The starting design is a 116-residue nanobody that sits against a RelE family toxin from a type II toxin-antitoxin system of an unclassified Microbacterium.

Target sequence: MNWVTSFADSAWRDFDGLPPKIAQAIVEFTVHTLPENPLRMSKPLLEDFEGLQSARRGDYRVLFYLEEPNQLIVVRARHRRDAYRPPAPGMN

Starting design: QVQLQESGGGLVQAGGSLRLSCAASGNTYNIDIMGWYRQAPGKEREFVAGILDVLTKYADSVKGRFTISRDNAKNTVYLQMNSLKPEDTAVYYCAALDTDTFYRYWGQGTQVTVSS

Predicted starting complex, target first:
Amino acid sequence: MNWVTSFADSAWRDFDGLPPKIAQAIVEFTVHTLPENPLRMSKPLLEDFEGLQSARRGDYRVLFYLEEPNQLIVVRARHRRDAYRPPAPGMN
Amino acid sequence: QVQLQESGGGLVQAGGSLRLSCAASGNTYNIDIMGWYRQAPGKEREFVAGILDVLTKYADSVKGRFTISRDNAKNTVYLQMNSLKPEDTAVYYCAALDTDTFYRYWGQGTQVTVSS
Repeated sequence: MNWVTSFADSAWRDFDGLPPKIAQAIVEFTVHTLPENPLRMSKPLLEDFEGLQSARRGDYRVLFYLEEPNQLIVVRARHRRDAYRPPAPGMN
Repeated sequence: QVQLQESGGGLVQAGGSLRLSCAASGNTYNIDIMGWYRQAPGKEREFVAGILDVLTKYADSVKGRFTISRDNAKNTVYLQMNSLKPEDTAVYYCAALDTDTFYRYWGQGTQVTVSS
């Protein structure tokens, strides 16, 4: 089964706050690599927050969930805080 | 280091309503997920509701009666509890997840008691 990646509005807002090169790397990971075996590359964030997963690869972090039959829905996409994170909302 | 401060608990008659609040303070940049758990005497702590941006999840036992919401400007999550039943009696805990470290923070809890 080939998972098809889509992005929630929250993920698009995250991309707008990242340097373009970092956003491109995260998109490439989530569109081409993560769908190959998303559960092998991730772990559950909250056991009771059904289906929500986190994938971390080096300096990138992606929160997503899988929706049947084949949707991979990215809800957050972030670079690690210590390199490229903008300040918390309202603190710029 | 994040601190969570709950408020809004109390005693209410069955069929009534309460609104719980939980304010997060400290280093909240990576606190993307907030939620509520509850624990009745002699039972394990159970999930009630969680929120990530616009995505919400509810335990089956509270769907249609409880609504979770978040004010990001105040770093505050709310639980509106309607049509309360005696079985909703529990200590309600606010929880927040740091999505960078996967560490989960807990509040101290607020008692909700629903009388028949």

Numbering runs sequentially along each chain. In the binder's CDR1 loop, D32 forms salt bridges with target R76 and R78. CDR2 lies against target F49, L52, Y65 and V75, while CDR3 covers target L45, L46, R61 and L63.

All structures and outcomes here are computed predictions, not laboratory measurements. Each step mutates the working design, meaning the best one so far.

## Step 1: D32T and G50Y

Does the D32T, G50Y variant bind the target less well than the starting design?

Result: Yes, it is predicted to bind less well. Binder D32 had paired with target R76 and R78, and binder G50 had grazed target F49. The variant cannot be placed reliably, so contacts cannot show which mutation is responsible.

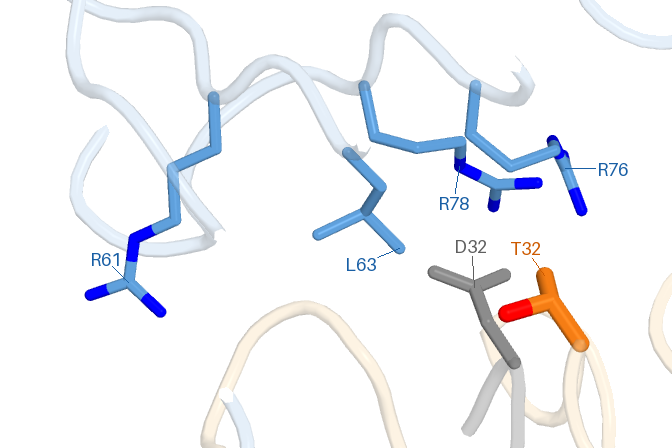
D32T near target R61, L63, R76 and R78, with the old side chain gray, the new one orange and target residues blue. Each close-up shows one of several predicted models, with close polar atoms joined by dashes; only those that persist from model to model count as bonds in the text.

## Step 2: Y29D

Is the Y29D variant a weaker or stronger partner for the target?

Result: Neither, as modelled. The tyrosine rested against target R81 and R85, while aspartate finds no lasting contact, suggesting that the ring adds little here. The starting design stays.

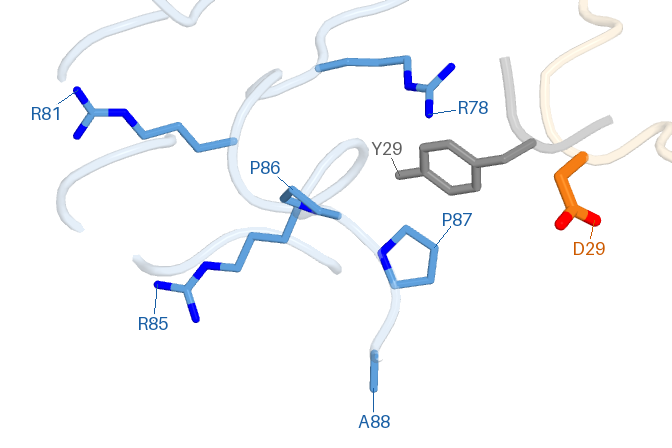
Y29D with target R78, R81 and R85.

## Step 3: L55F and D100L

Suppose L55F and D100L were present. Would the nanobody become a poorer binder?

Result: No, it is predicted to be about as good. Binder L55 lay against target F49 and Y65, whereas phenylalanine only brushes F49 and V75. Binder position 100 trades a salt bridge with target R61 for packing against A83, and the nanobody shifts. Neither mutation is kept.

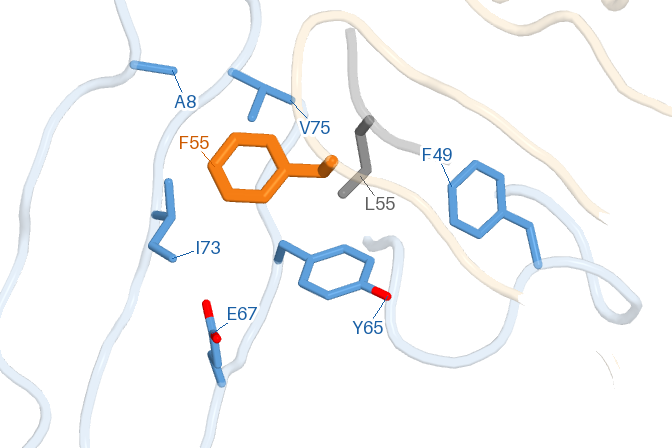
L55F with target F49, Y65 and V75.

## Step 4: F102R

Does the F102R variant bind less well than the working design?

Result: No, it is predicted to bind better. Phenylalanine touched target L45 and S54. Arginine still leans on L45 and adds hydrogen bonds to the target backbone at P44 and L45. Its long stem and hydrogen-donating tip probably suit a loop offering both a greasy side chain and backbone carbonyls. F102R is carried forward.

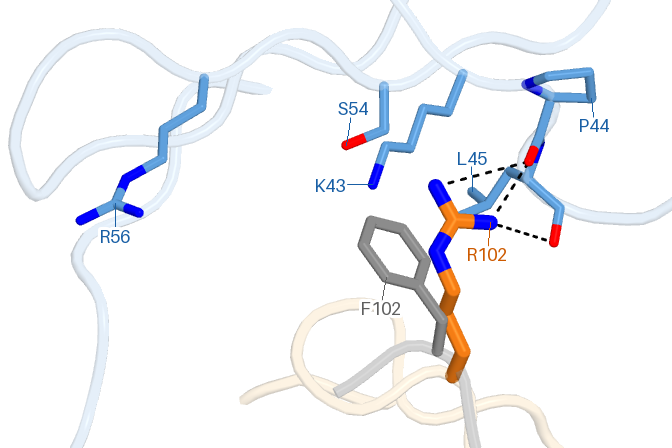
F102R with target P44, L45 and S54.

## Step 5: T99Q

Does T99Q make a weaker or stronger partner?

Result: Weaker, by prediction. Both side chains contact target L45 and L63, but binder D32 loses touch with L63. The longer, polar glutamine may fit these leucines less comfortably, and threonine stays.

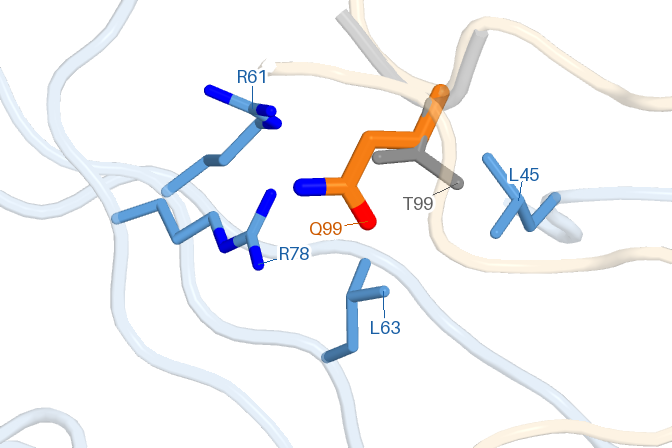
T99Q with target L45 and L63.

## Step 6: D32N and K57R

With D32N and K57R present, would this be a poorer binder?

Result: Yes, a far poorer one in the prediction. Binder D32 had bridged to target R76 and R78, while binder K57 touched target F49 and paired with target E50. No dependable placement emerges for the variant. Losing the negative charge beside the target's arginines is a plausible cause, but K57R may contribute.

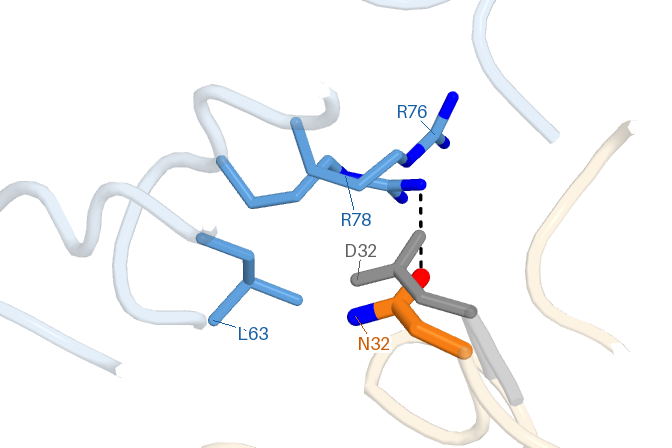
D32N with target L63, R76 and R78.

## Step 7: Y103Q

Does the Y103Q variant bind less well than the working design?

Result: No, just as well, as computed. Neither side chain holds a steady contact with the target, which may explain the indifference. Tyrosine stays.

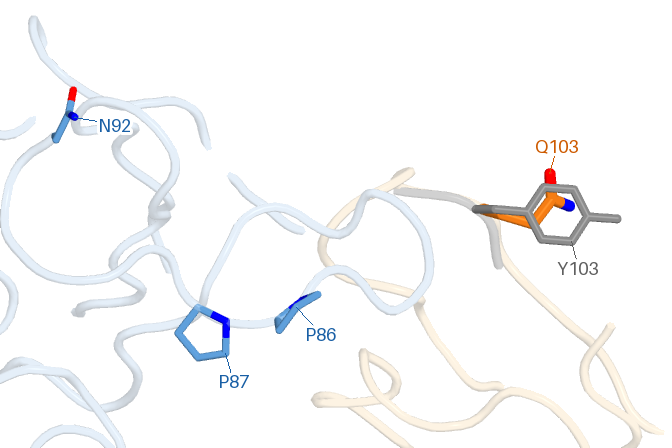
Y103Q with target P86, P87 and N92.

## Step 8: Y29L and R102D

Is the Y29L, R102D variant a weaker or stronger partner?

Result: Weaker, the prediction suggests. Binder Y29 had a backbone hydrogen bond to target R78 and rested on R81; leucine merely grazes them. Aspartate at binder position 102 gains a salt bridge with target R61 but gives up arginine's bonds to the P44 and L45 backbone. Either loss could matter, and both mutations are dropped.

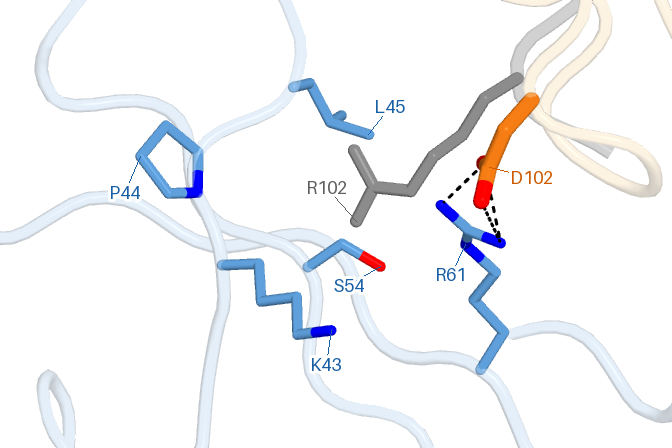
R102D with target P44, L45 and R61.

## Step 9: T101Y

Suppose T101Y were present. Would binding be poorer?

Result: Yes, it is expected to be poorer. Threonine had no stable contact, and tyrosine reaches target L45, R61 and L63. However, the nanobody shifts, pulling its Y29 off target R78 and R81 and breaking the bond from its N30 to target R61. Making room for the ring seems to cost more than it returns.

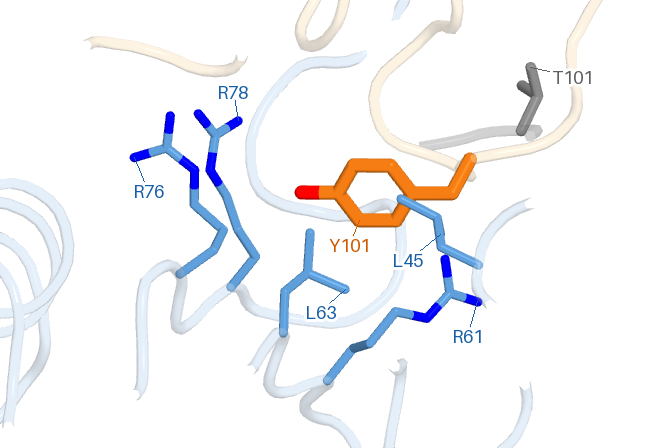
T101Y with target L45, R61 and L63, the old binder laid onto the new pose.

## Step 10: N30Y and L55R

Does the N30Y, L55R variant bind less well than the working design?

Result: No, its predicted binding is better. Binder N30 hydrogen-bonded to target R61; tyrosine instead lies against target R78 and R81 and bonds to the backbone of H79, R80 and R81. Arginine at binder position 55 keeps leucine's contact with target Y65, leaves F49 and adds a salt bridge with E67. Aromatic rings sit well against arginines, and opposite charges attract, so either mutation could help. Both are carried forward.

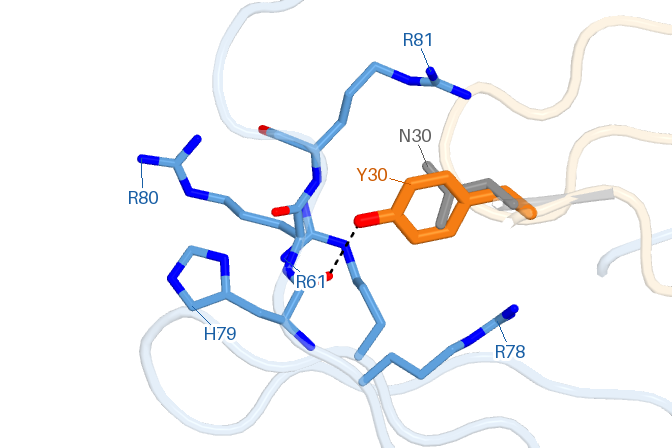
N30Y with target R61, R78, H79, R80 and R81.

## Step 11: G50Y

Is the G50Y variant a weaker or stronger partner?

Result: Stronger, as modelled. Glycine hardly reached target F49, whereas tyrosine settles against target F49 and L52. Covering this hydrophobic patch apparently outweighs contacts lost with target D48 and R61, and G50Y is kept. This points toward D32T as the trouble in step 1, although the surrounding design has since changed.

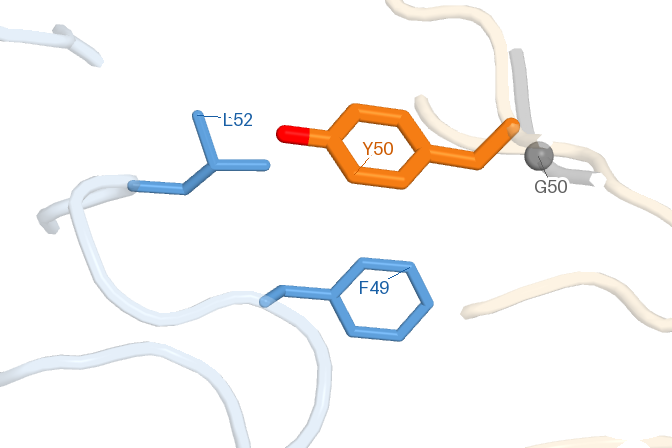
G50Y with target F49 and L52.

## Step 12: D98E

Would D98E make the nanobody a poorer binder?

Result: Yes, a far poorer one by prediction. Glutamate retains aspartate's salt bridge with target R81 and also reaches R85. Yet hydrogen bonds disappear from binder Y29 and T99 to target R78, and from binder Y30 to the target R81 backbone. Though other contacts form, the extra carbon may upset a closely fitted network.

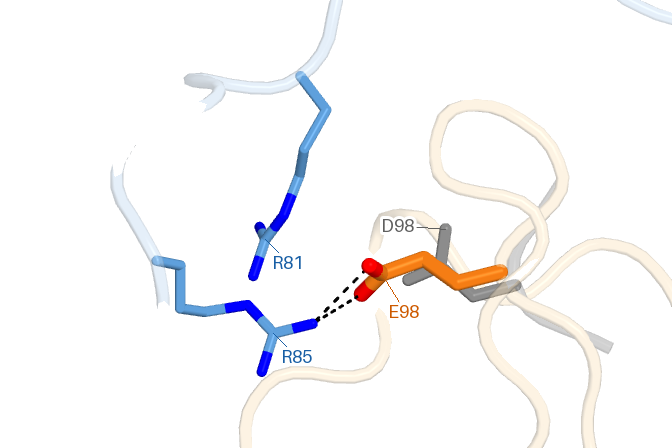
D98E with target R81 and R85.

## Step 13: Y29F and Y30R

Does the Y29F, Y30R variant bind less well than the working design?

Result: Yes, it is predicted to bind far less well. Binder position 29 loses its hold on target R78. At binder position 30, tyrosine's packing and backbone bonds give way to a positive charge close to that same arginine. Repulsion is a likely factor, though the mutations are not separated.

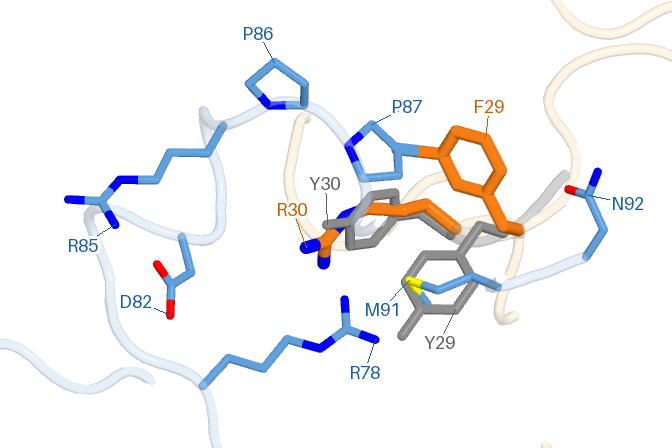
Y30R and Y29F with target R78, D82 and R85, the old binder laid onto the new pose.

## Step 14: Y29P

Is the Y29P variant a weaker or stronger partner?

Result: Apparently neither, in the prediction. Proline loses tyrosine's packing against target R78 but preserves the backbone hydrogen bond to it. As in step 2, the ring seems dispensable. The working design is unchanged.

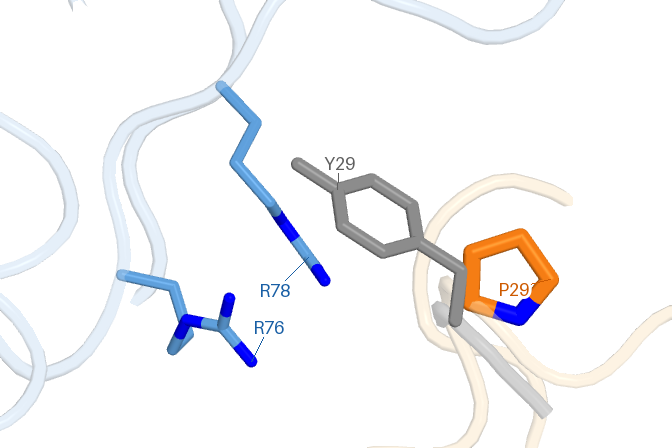
Y29P with target R76 and R78.

## Step 15: R55M

Suppose R55M were present. Would this become a poorer binder?

Result: No, it is computed to be about as good. Methionine keeps arginine's packing against target L52 and Y65 without the salt bridge to E67, while binder D100 regains its bridge to target R61. Arginine stays, but its charge looks optional, hinting that N30Y mattered more in step 10.

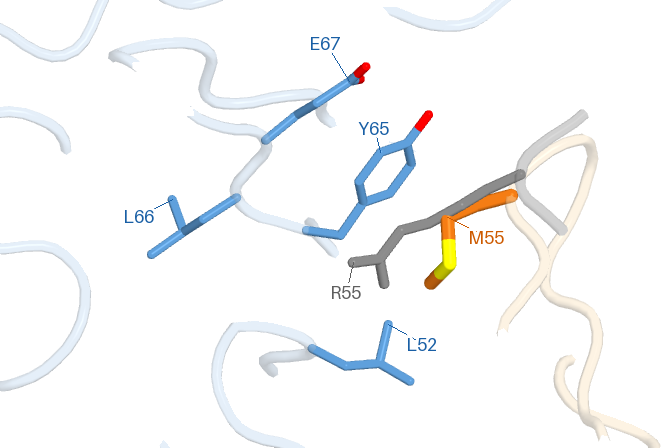
R55M with target L52, Y65 and E67.

## Step 16: Y30L

Does the Y30L variant bind less well than the working design?

Result: Yes, far less well, as modelled. Leucine keeps none of tyrosine's contacts with target R78, H79 and R81. The nanobody shifts, and its Y29 also lets go of R78. This single mutation suggests that the site needs tyrosine's ring, hydroxyl or both, beyond simple hydrophobic bulk.

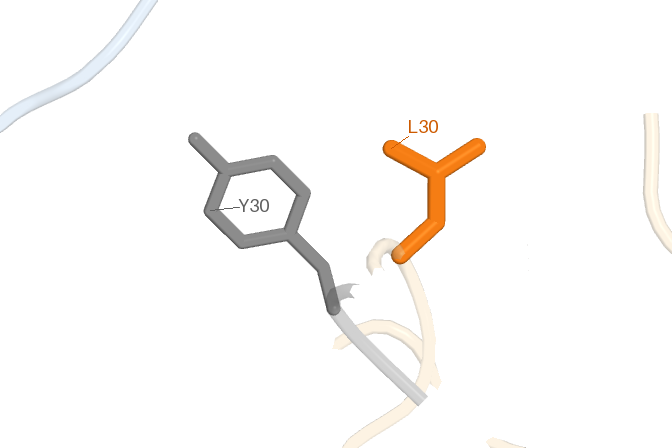
Y30L, the old binder laid onto the new pose, with no target residue close enough to draw.

## Step 17: Y103F

Does Y103F make a weaker or stronger partner?

Result: Neither, by prediction. Binder Y103 now rests on target P87, M91 and N92 and bonds to the N92 backbone, while phenylalanine touches G90 instead. These contacts with the target's tail appear to be worth little. Tyrosine stays.

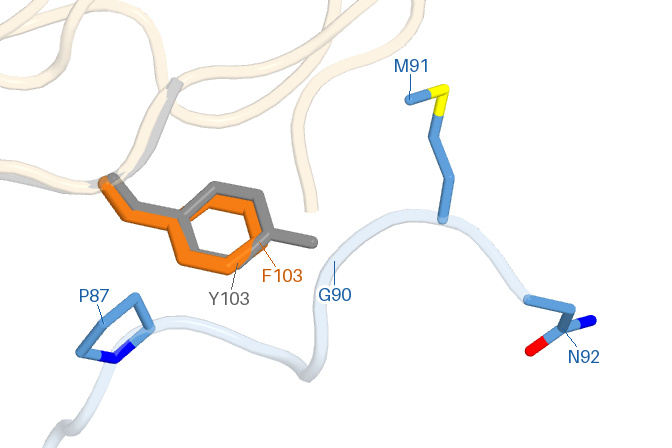
Y103F with target P87, G90, M91 and N92.

## Step 18: T99D

With T99D present, would this be a poorer binder?

Result: Yes, predicted binding is far poorer. Threonine touched target L45 and L63 and hydrogen-bonded to R78; aspartate retains only L45. Despite the nearby arginine, a charge is probably costly beside these leucines. Together with T99Q, this suggests a site suited to a compact, partly nonpolar side chain.

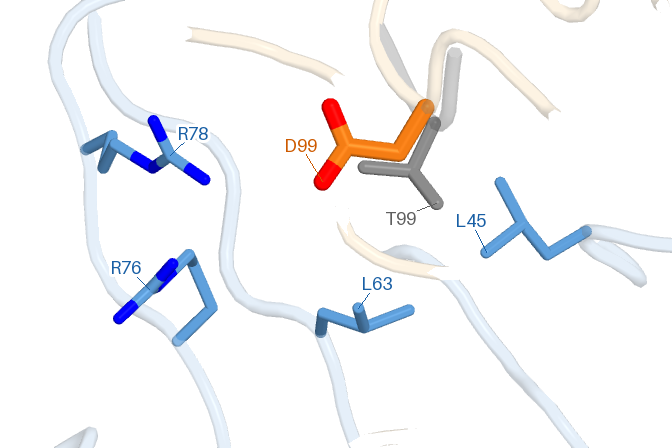
T99D with target L45, L63, R76 and R78.

## Step 19: L52S

Does the L52S variant bind less well than the working design?

Result: Yes, it is expected to bind less well. The binder's L52 lay against target V75, whereas serine hydrogen-bonds to target Y65. Binder V54 picks up contact with both, but binder Y50 loses the target's L52. The polar bond seems a poor exchange for the original hydrophobic fit, and leucine stays.

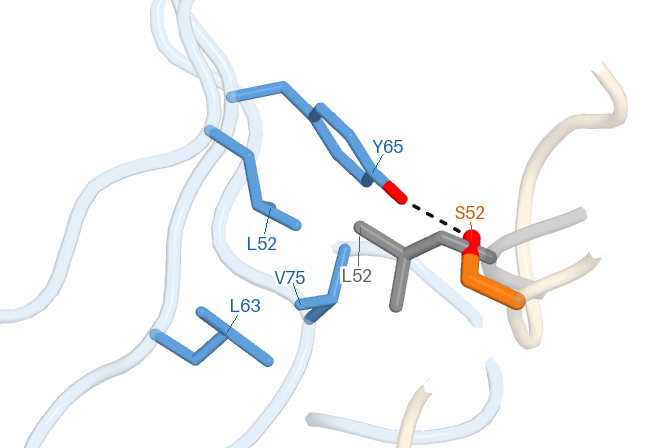
Binder L52S with target L52, L63, Y65 and V75.

## What the target asks of a binder

The best design overall carries N30Y, G50Y, L55R and F102R. It is predicted to bind far better than the starting design, with moderate confidence in the modelled interface.

Final design: QVQLQESGGGLVQAGGSLRLSCAASGNTYYIDIMGWYRQAPGKEREFVAYILDVRTKYADSVKGRFTISRDNAKNTVYLQMNSLKPEDTAVYYCAALDTDTRYRYWGQGTQVTVSS

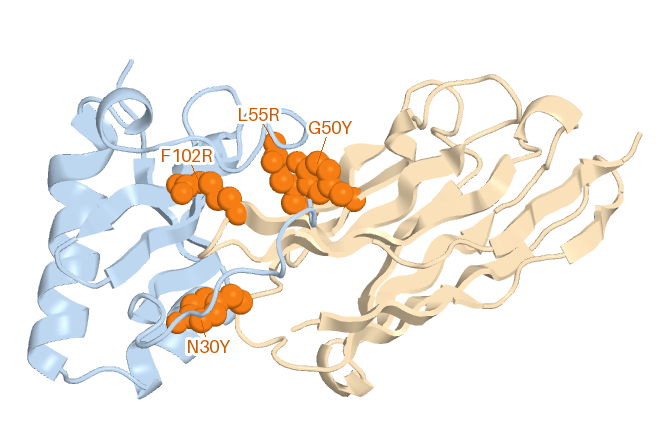
The whole final complex, with the target pale blue, the binder pale orange and side chains that differ from the start as orange spheres.

Against the target's basic stretch of R76, R78 and R81, the predictions favor a binder with tyrosine at 30 for packing and backbone hydrogen bonds, and aspartate rather than the longer glutamate at 98. They probably favor aspartate at 32 too, although it was only changed alongside other mutations.

Over the target's hydrophobic face, they favor binder Y50 against target F49 and L52, binder L52 against target V75, and a compact binder T99 against target L45 and L63. Binder R102 adds a hydrogen-bond donor for the target backbone at P44. Binder positions 29, 55 and 103 are more forgiving.

The predictions argue against leucine or a positive charge at binder position 30, serine at 52, glutamine or aspartate at 99, and a bulky ring at 101. An added contact tends to be favored only when it leaves the network around target R78 and R81 intact.